Q: What is the starting design, and how does it sit on its target?

A: The target is a bacterial thioesterase, possibly just one domain of it: MPKVKIELPDKFIFKTEIPIRISDINYGGHLGNDAVLSIAHEARLRFLKRNGFTELDVDGAGIIMVDAAVQYKAEGFYGDIILVEIAVTDIARAGCDFVYRCTNKNTGTLIAVVKTGIVFFDYNRKKVVSVPEKFKSILNFSTTKTQN

The starting design is a 75-residue minibinder: GEDLDDFKMHIEMERDDDGDDVLYVRIFFDLAKLSSEDTERYMREAMKVASKYDPKKVLIEIEVDDDGNYHPLRS

Modelled complex:
Amino acid sequence: MPKVKIELPDKFIFKTEIPIRISDINYGGHLGNDAVLSIAHEARLRFLKRNGFTELDVDGAGIIMVDAAVQYKAEGFYGDIILVEIAVTDIARAGCDFVYRCTNKNTGTLIAVVKTGIVFFDYNRKKVVSVPEKFKSILNFSTTKTQN
Amino acid sequence: GEDLDDFKMHIEMERDDDGDDVLYVRIFFDLAKLSSEDTERYMREAMKVASKYDPKKVLIEIEVDDDGNYHPLRS
Repeated sequence: MPKVKIELPDKFIFKTEIPIRISDINYGGHLGNDAVLSIAHEARLRFLKRNGFTELDVDGAGIIMVDAAVQYKAEGFYGDIILVEIAVTDIARAGCDFVYRCTNKNTGTLIAVVKTGIVFFDYNRKKVVSVPEKFKSILNFSTTKTQN
Repeated sequence: GEDLDDFKMHIEMERDDDGDDVLYVRIFFDLAKLSSEDTERYMREAMKVASKYDPKKVLIEIEVDDDGNYHPLRS
């Protein structure tokens, strides 16, 4: 079995604040396991939008999430604001990883660490394609800013 | 098996070398039906199943079939 280990990089290129909504809470009164991926997904969409992209159109290619890893660290509760920081790592010919550090904005408590593997995909040809150059260029010149 | 819109899921739980309970999920997908919306939805469904096992770590991986054999979309 492969090891599930998510290394947090020293530098994050994007951050955003996402309030926990009541729909994110499970019956036990805390943040649901599935809600963590939904929060990560919202943060990814905001990052793409900040750079003029969507998941269907990153310089002519689509993005597909093809794997995910999650490490749960602490519980989140209704009323918390999750600070999500994104880094992009392990850039290969046709894909990369998004790493998400999810913390309680007010307390600094680490809630979860997430990694999503993505590929760039041509839906017309049904083929994986190379990471677009415009996408790679934003990784070299990105600044850390809060998006909302 | 699981009934997730004509896709199948294999789930297993093991303790890793760090002593943590890890849930491993493999999702088997027809390449012709591959979309970002569907993979996100199925991964969230896998995480809902994960809540039953209270794991410390979850790993989810999609395998695709385009020639009669399942394989990862990236390697």

The structures and outcomes here are computed rather than measured, with each design judged at its predicted interface.

The binder's fourth strand pairs with a target strand, forming backbone hydrogen bonds to V66, A68 and V70. The binder's first helix lies alongside, reaching target N33, D34, L37, H41 and M65. Near the binder's end, L73 rests on a nonpolar patch and R74 forms salt bridges with target D67 and D97.

Q: What happens in the opening round, with E12A+K57L in the second and fourth strands?

A: The rank is about the same, so the starting design stays. Binder E12 only grazes target M1, and alanine makes no lasting contact. Leucine at 57 lies against target V4 and Q71 as lysine does, which suggests that a nonpolar chain can serve there without the charge.

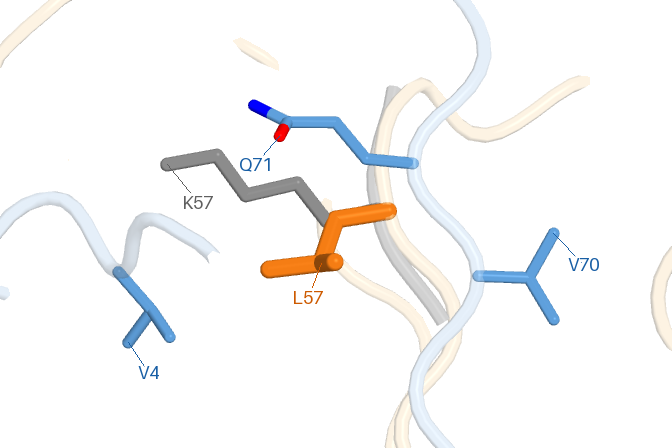
K57L is shown near target V4, V70 and Q71, with the old side chain gray, the new one orange and target residues blue. Throughout, dashed lines are the polar contacts of just the one model drawn; the text follows the consensus of the predictions, so the two can differ.

Q: What about L73E, in the final loop?

A: It ranks far lower. Leucine nestles against target V66, V119 and V128, while glutamate finds no stable partner. Binder R74 also loses its salt bridge to target D67. A charged group is probably a poor match for this patch of valines.

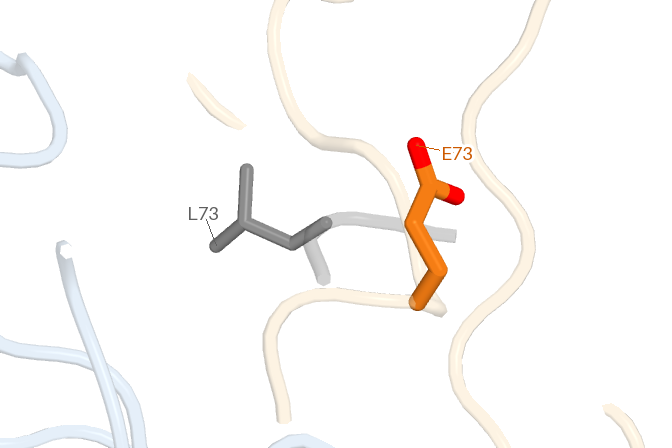
L73E is shown with the old binder overlaid on the new pose and no target residue near enough to draw.

Q: And K48Y+V58I, in the helix and fourth strand?

A: The rank hardly moves. Binder K48 rests against target D34, which tyrosine only brushes. Isoleucine at 58 keeps the backbone hydrogen bond to target V70 but loses valine's packing against Y72. The strand pairing survives, which may be why the pair is tolerated.

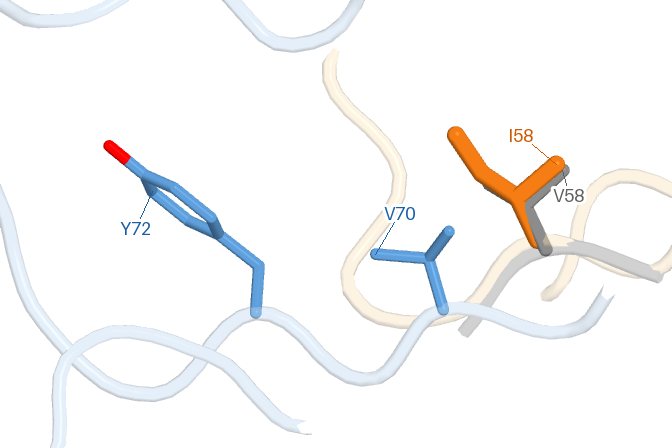
V58I appears beside target V70 and Y72.

Q: How does I60E, in the fourth strand, fare?

A: Far lower. The backbone hydrogen bond from binder 60 to target A68 disappears, and the binder shifts, with its D20 and D21 now meeting target K73 and Y72. Although the lost bond belongs to the backbone, the side chain can still matter: glutamate favors strands less than isoleucine and is costly to bury.

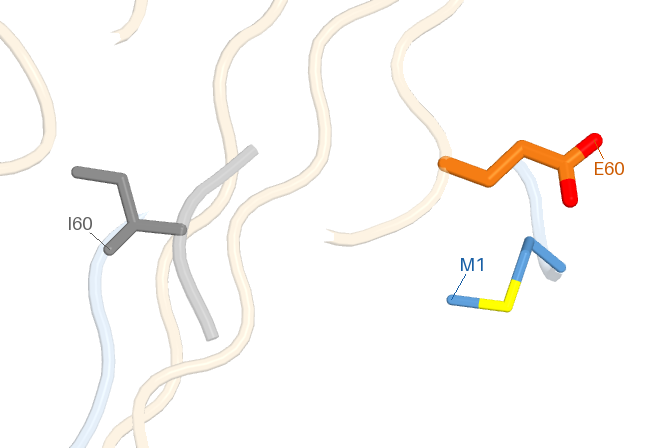
I60E is drawn with target M1, the old binder overlaid on the new pose.

Q: What does E14M+I60E do?

A: This pair ranks lower. In the second strand, binder E14 touches target M1, whereas methionine touches V4. Glutamate at 60 again lacks the bond to target A68, and the binder shifts. The drop is smaller than with I60E alone, so methionine may compensate in part.

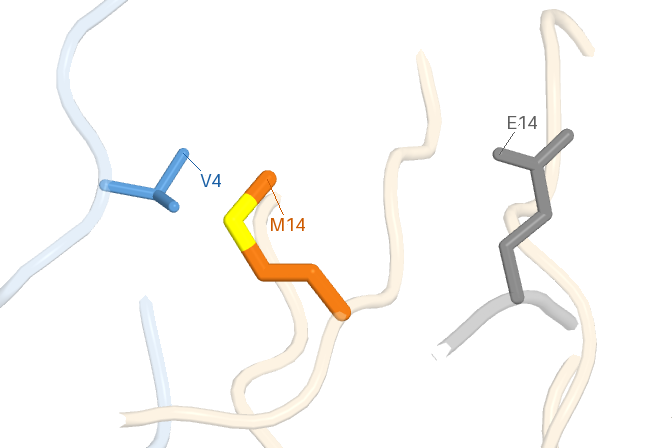
E14M is shown with target V4 and the old binder superposed on the new pose.

Q: What about E61V, also in the fourth strand?

A: It ranks higher and becomes the best design so far. The contacts don't explain this: both side chains merely skim target V66 and D67, and binder L73 loses touch with target V119. Plausibly, valine steadies the strand and removes a negative charge near the target's D67.

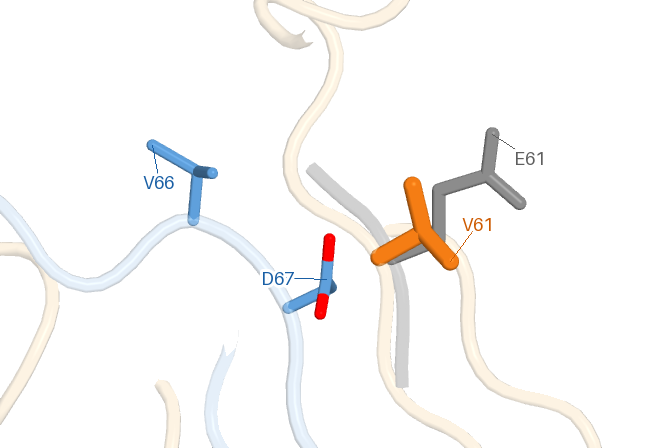
E61V is shown next to target V66 and D67.

Q: With E61V carried forward, how does L73F compare?

A: It ranks lower. Phenylalanine touches target V119 as well as the V66 that leucine reaches, but binder R74 loses its salt bridge to target D67. That bridge also breaks with L73E, so leucine's shape may help position the neighboring arginine.

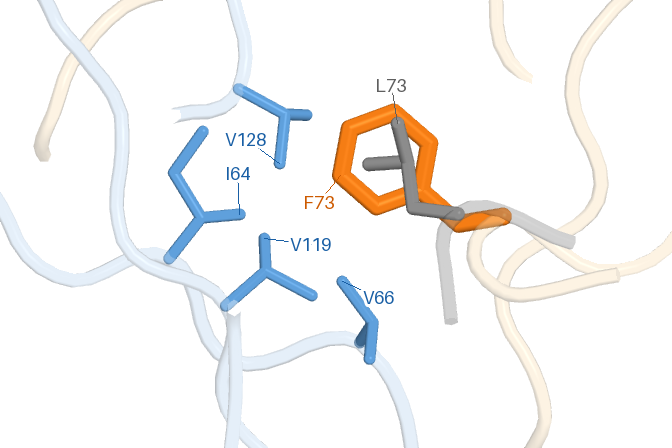
L73F appears among target I64, V66, V119 and V128.

Q: And K57A+I60E, both in the fourth strand?

A: The design ranks far lower. No reliable placement of the binder is predicted, so new contacts cannot be read. The original residues provide packing against target V4 and Q71 and the backbone bond to A68. I60E is damaging by itself, and alanine's share is unknown.

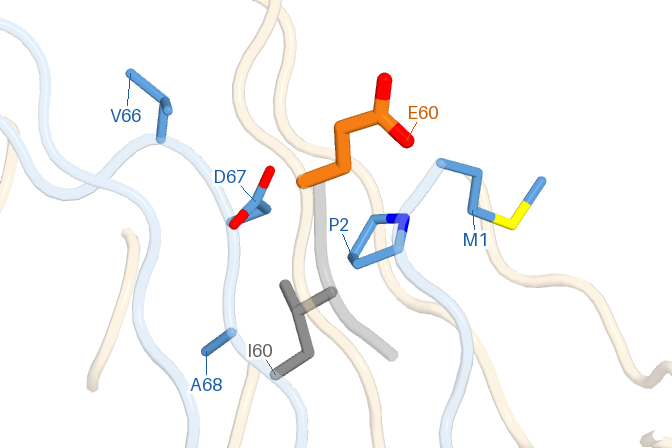
I60E is drawn with target M1, P2, V66, D67 and A68.

Q: What comes of K56Q+R74E, both in loops?

A: A lower rank. Glutamine at 56 preserves the backbone hydrogen bond to target Y72. Binder R74 lies along target V66, G117 and V119 and pairs with D67 and D97, while glutamate gives all that up and just grazes V128. Reversing the charge beside these aspartates is the likelier cause, though it is not tested alone.

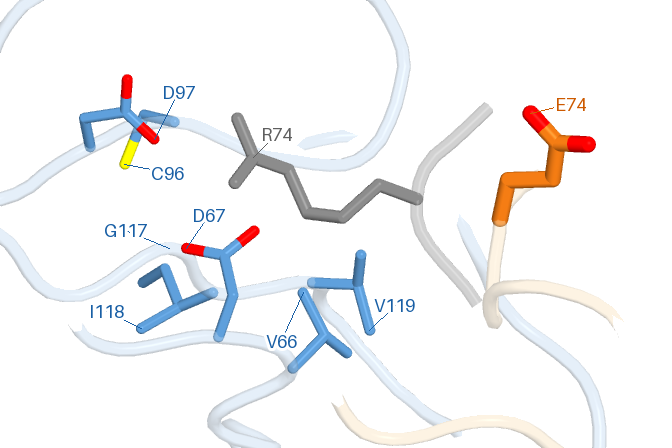
R74E is shown with target residues including V66, D67, D97 and V119.

Q: And K56R+R74Q at the same positions?

A: These rank far lower. Arginine at 56 touches target Y72 but loses the backbone bond, and glutamine at 74 holds no lasting contact. Both rounds remove the salt bridges of binder R74. The added loss at 56 might explain the steeper fall here.

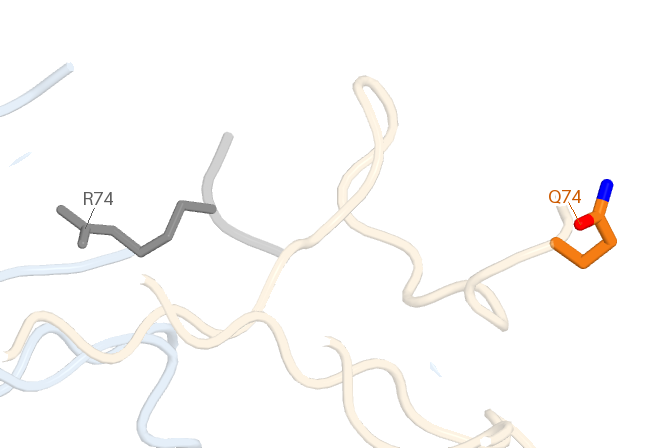
R74Q is shown with the old binder overlaid on the new pose and no target residue within drawing range.

Q: How about E40Y+S75T, in the helix and at the binder's end?

A: The rank is essentially unchanged. Like binder E40, tyrosine hydrogen-bonds to target H41 and rests against H41 and M65. It gives up a salt bridge to target R44 but also removes a like charge near target E55, and these effects may cancel. Neither residue at 75 holds on to the target.

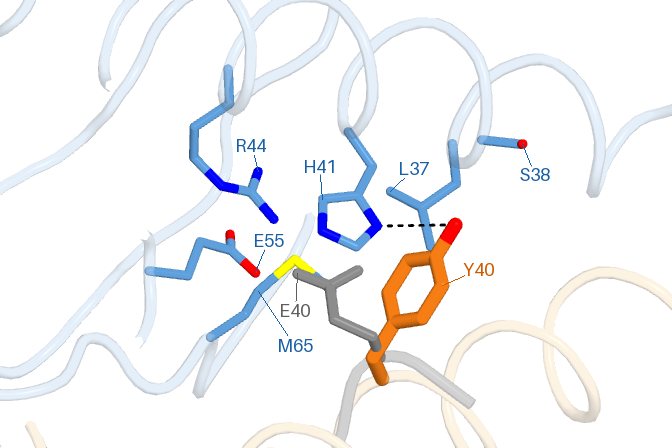
E40Y appears with target residues including H41, R44, E55 and M65.

Q: What happens with M47Y+P55F, in the helix and the loop after it?

A: The pair ranks lower. Binder M47 fits against target N33, D34, L37 and V70, but tyrosine keeps only L37. Position 55 skims target N33 and Y72 either way. A rigid ring may fit poorly at 47, although losing proline could also alter the loop.

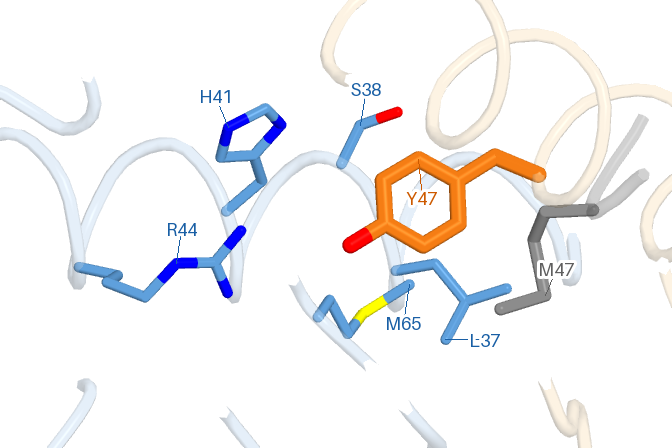
M47Y is drawn near target L37, S38, H41, R44 and M65, with the old binder overlaid on the new pose.

Q: And L34A+K57P, in the loop before the helix and in the fourth strand?

A: That design ranks far lower. Alanine loses leucine's packing against target I64 and F121. Proline leaves target V4 and Q71 for N33, and the binder shifts so that its V58, in place of K56, bonds to target Y72. Proline lacks a backbone NH and can disrupt strands, but either substitution could contribute.

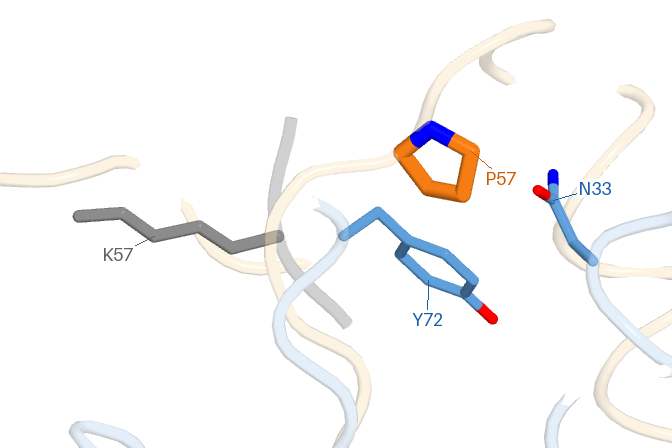
K57P is shown with target N33 and Y72, the old binder superposed on the new pose.

Q: What does the loop substitution A32W do?

A: It ranks about level with the best design so far. Alanine only brushes target K126, and with tryptophan a backbone hydrogen bond forms to that residue. The large ring finds no packing on the target, which may be why nothing is gained.

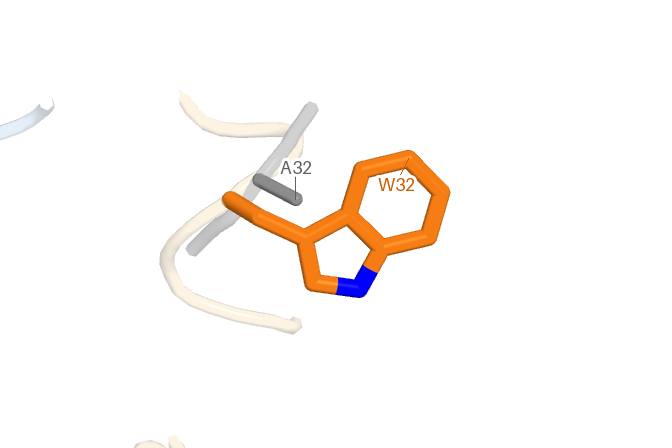
A32W is shown with no target residue near enough to include.

Q: What about M43L, in the helix?

A: It ranks lower. Methionine stretches across target M65, V66 and D67, while leucine reaches only M65. Binder T39 and E40 also lose their contacts with target M65. A long, flexible side chain seems to suit this spot better than a shorter, branched one.

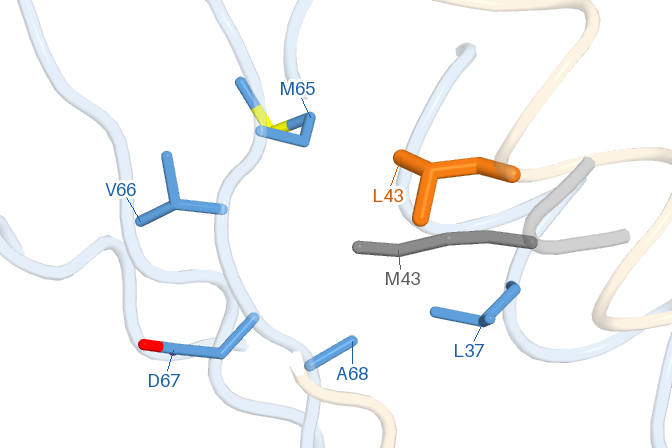
M43L appears with target L37, M65, V66, D67 and A68.

Q: And T39V, a turn earlier in the helix?

A: There is no real change in rank. Threonine touches target I64 and hydrogen-bonds to the backbone of M65. Valine, similar in shape but lacking the hydroxyl, packs against M65 instead, apparently an even trade.

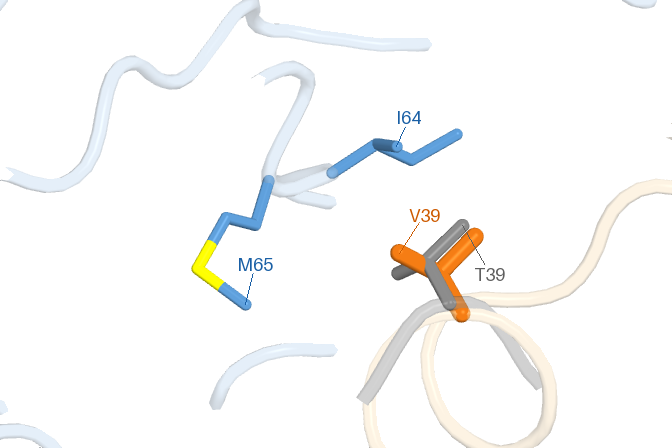
T39V is drawn beside target I64 and M65.

Q: How does I60V do?

A: Its rank is about the same, so it is not kept. Valine preserves the backbone bond to target A68 that glutamate loses. This fits a preference at 60 for a nonpolar side chain that branches near the backbone and favors strands.

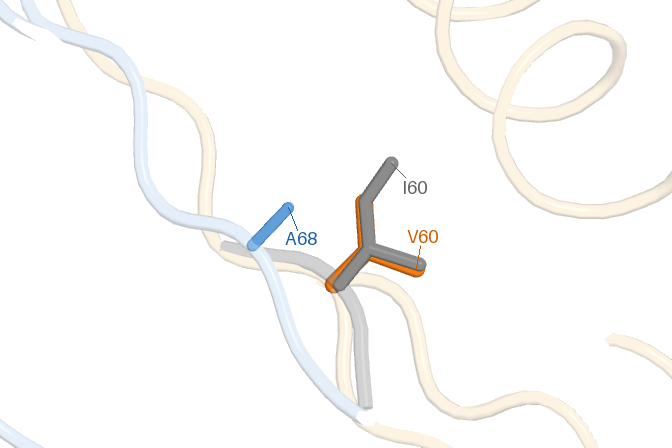
I60V is shown beside target A68.

Q: What about M47L+I60V?

A: The pair ranks higher and is kept as the best design so far. Leucine retains methionine's contacts with target N33, D34 and L37 but not V70. Valine keeps the bond to target A68, and binder V22 gains contact with target V4. Since I60V alone is neutral, the gain points to M47L, by itself or in combination. The contacts offer no clear reason, but leucine may fit more compactly than methionine or tyrosine.

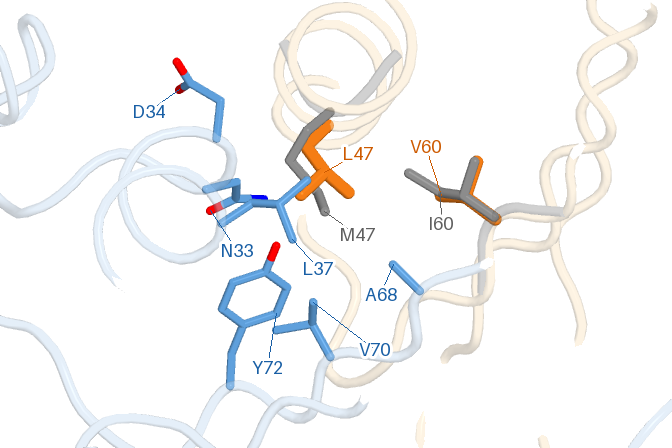
M47L+I60V is shown with target N33, D34, L37, A68, V70 and Y72.

Q: And L34I+S35D, in the loop before the helix?

A: The rank stays about where it is. Isoleucine keeps leucine's packing against target I64 and F121. Serine only grazes the target, whereas aspartate forms a salt bridge with its K126. However, binder S36 loses its contacts with target I64 and Y123, possibly offsetting that gain.

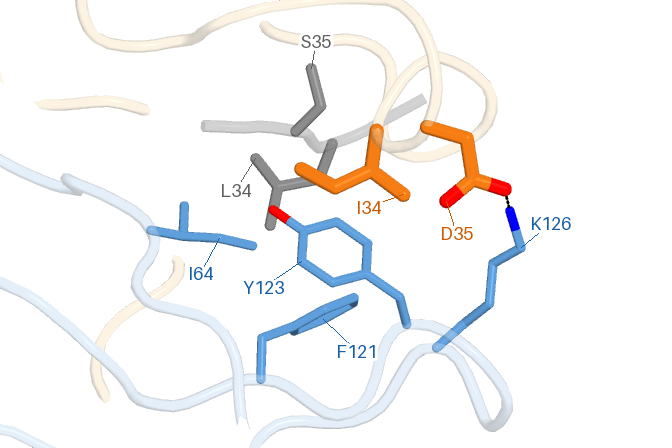
L34I+S35D appears with target I64, F121, Y123 and K126.

Q: Which design is best overall?

A: The one carrying M47L+I60V+E61V, which ranks far higher than the start and has a confidently predicted interface: GEDLDDFKMHIEMERDDDGDDVLYVRIFFDLAKLSSEDTERYMREALKVASKYDPKKVLVVIEVDDDGNYHPLRS

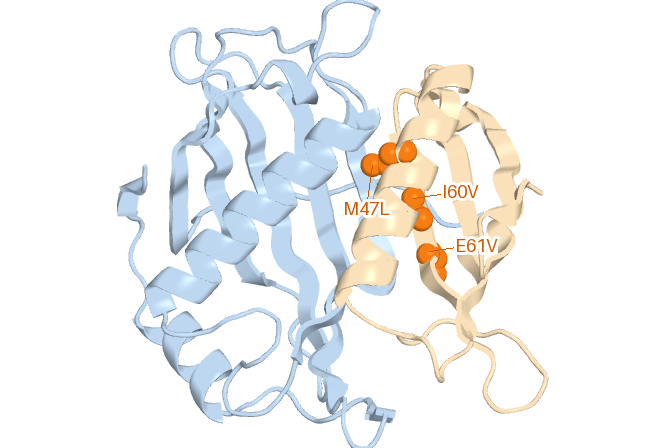
The whole final complex is shown with the target pale blue, the binder pale orange and the side chains that differ from the start as orange spheres.

Q: What does this target want from a binder?

A: The predictions favor an unbroken backbone pairing from binder 56, 58, 60 and 62 to target Y72, V70, A68 and V66. Isoleucine or valine suits binder 60, and valine is preferred to glutamate at 61.

In the helix, they favor a long methionine at 43, across target M65 to D67, and leucine at 47, against target N33, D34 and L37. In the loops, they favor leucine or isoleucine at 34 for target I64 and F121, leucine at 73 for target V66, and arginine at 74 for target D67 and D97. Binder 32, 39 and 40 appear more tolerant.

The predictions disfavor glutamate at 60 or 73, phenylalanine at 73 and leucine at 43. Replacing R74, or introducing tyrosine at 47, alanine at 34 or proline at 57, also looks risky, though each appears only alongside another substitution.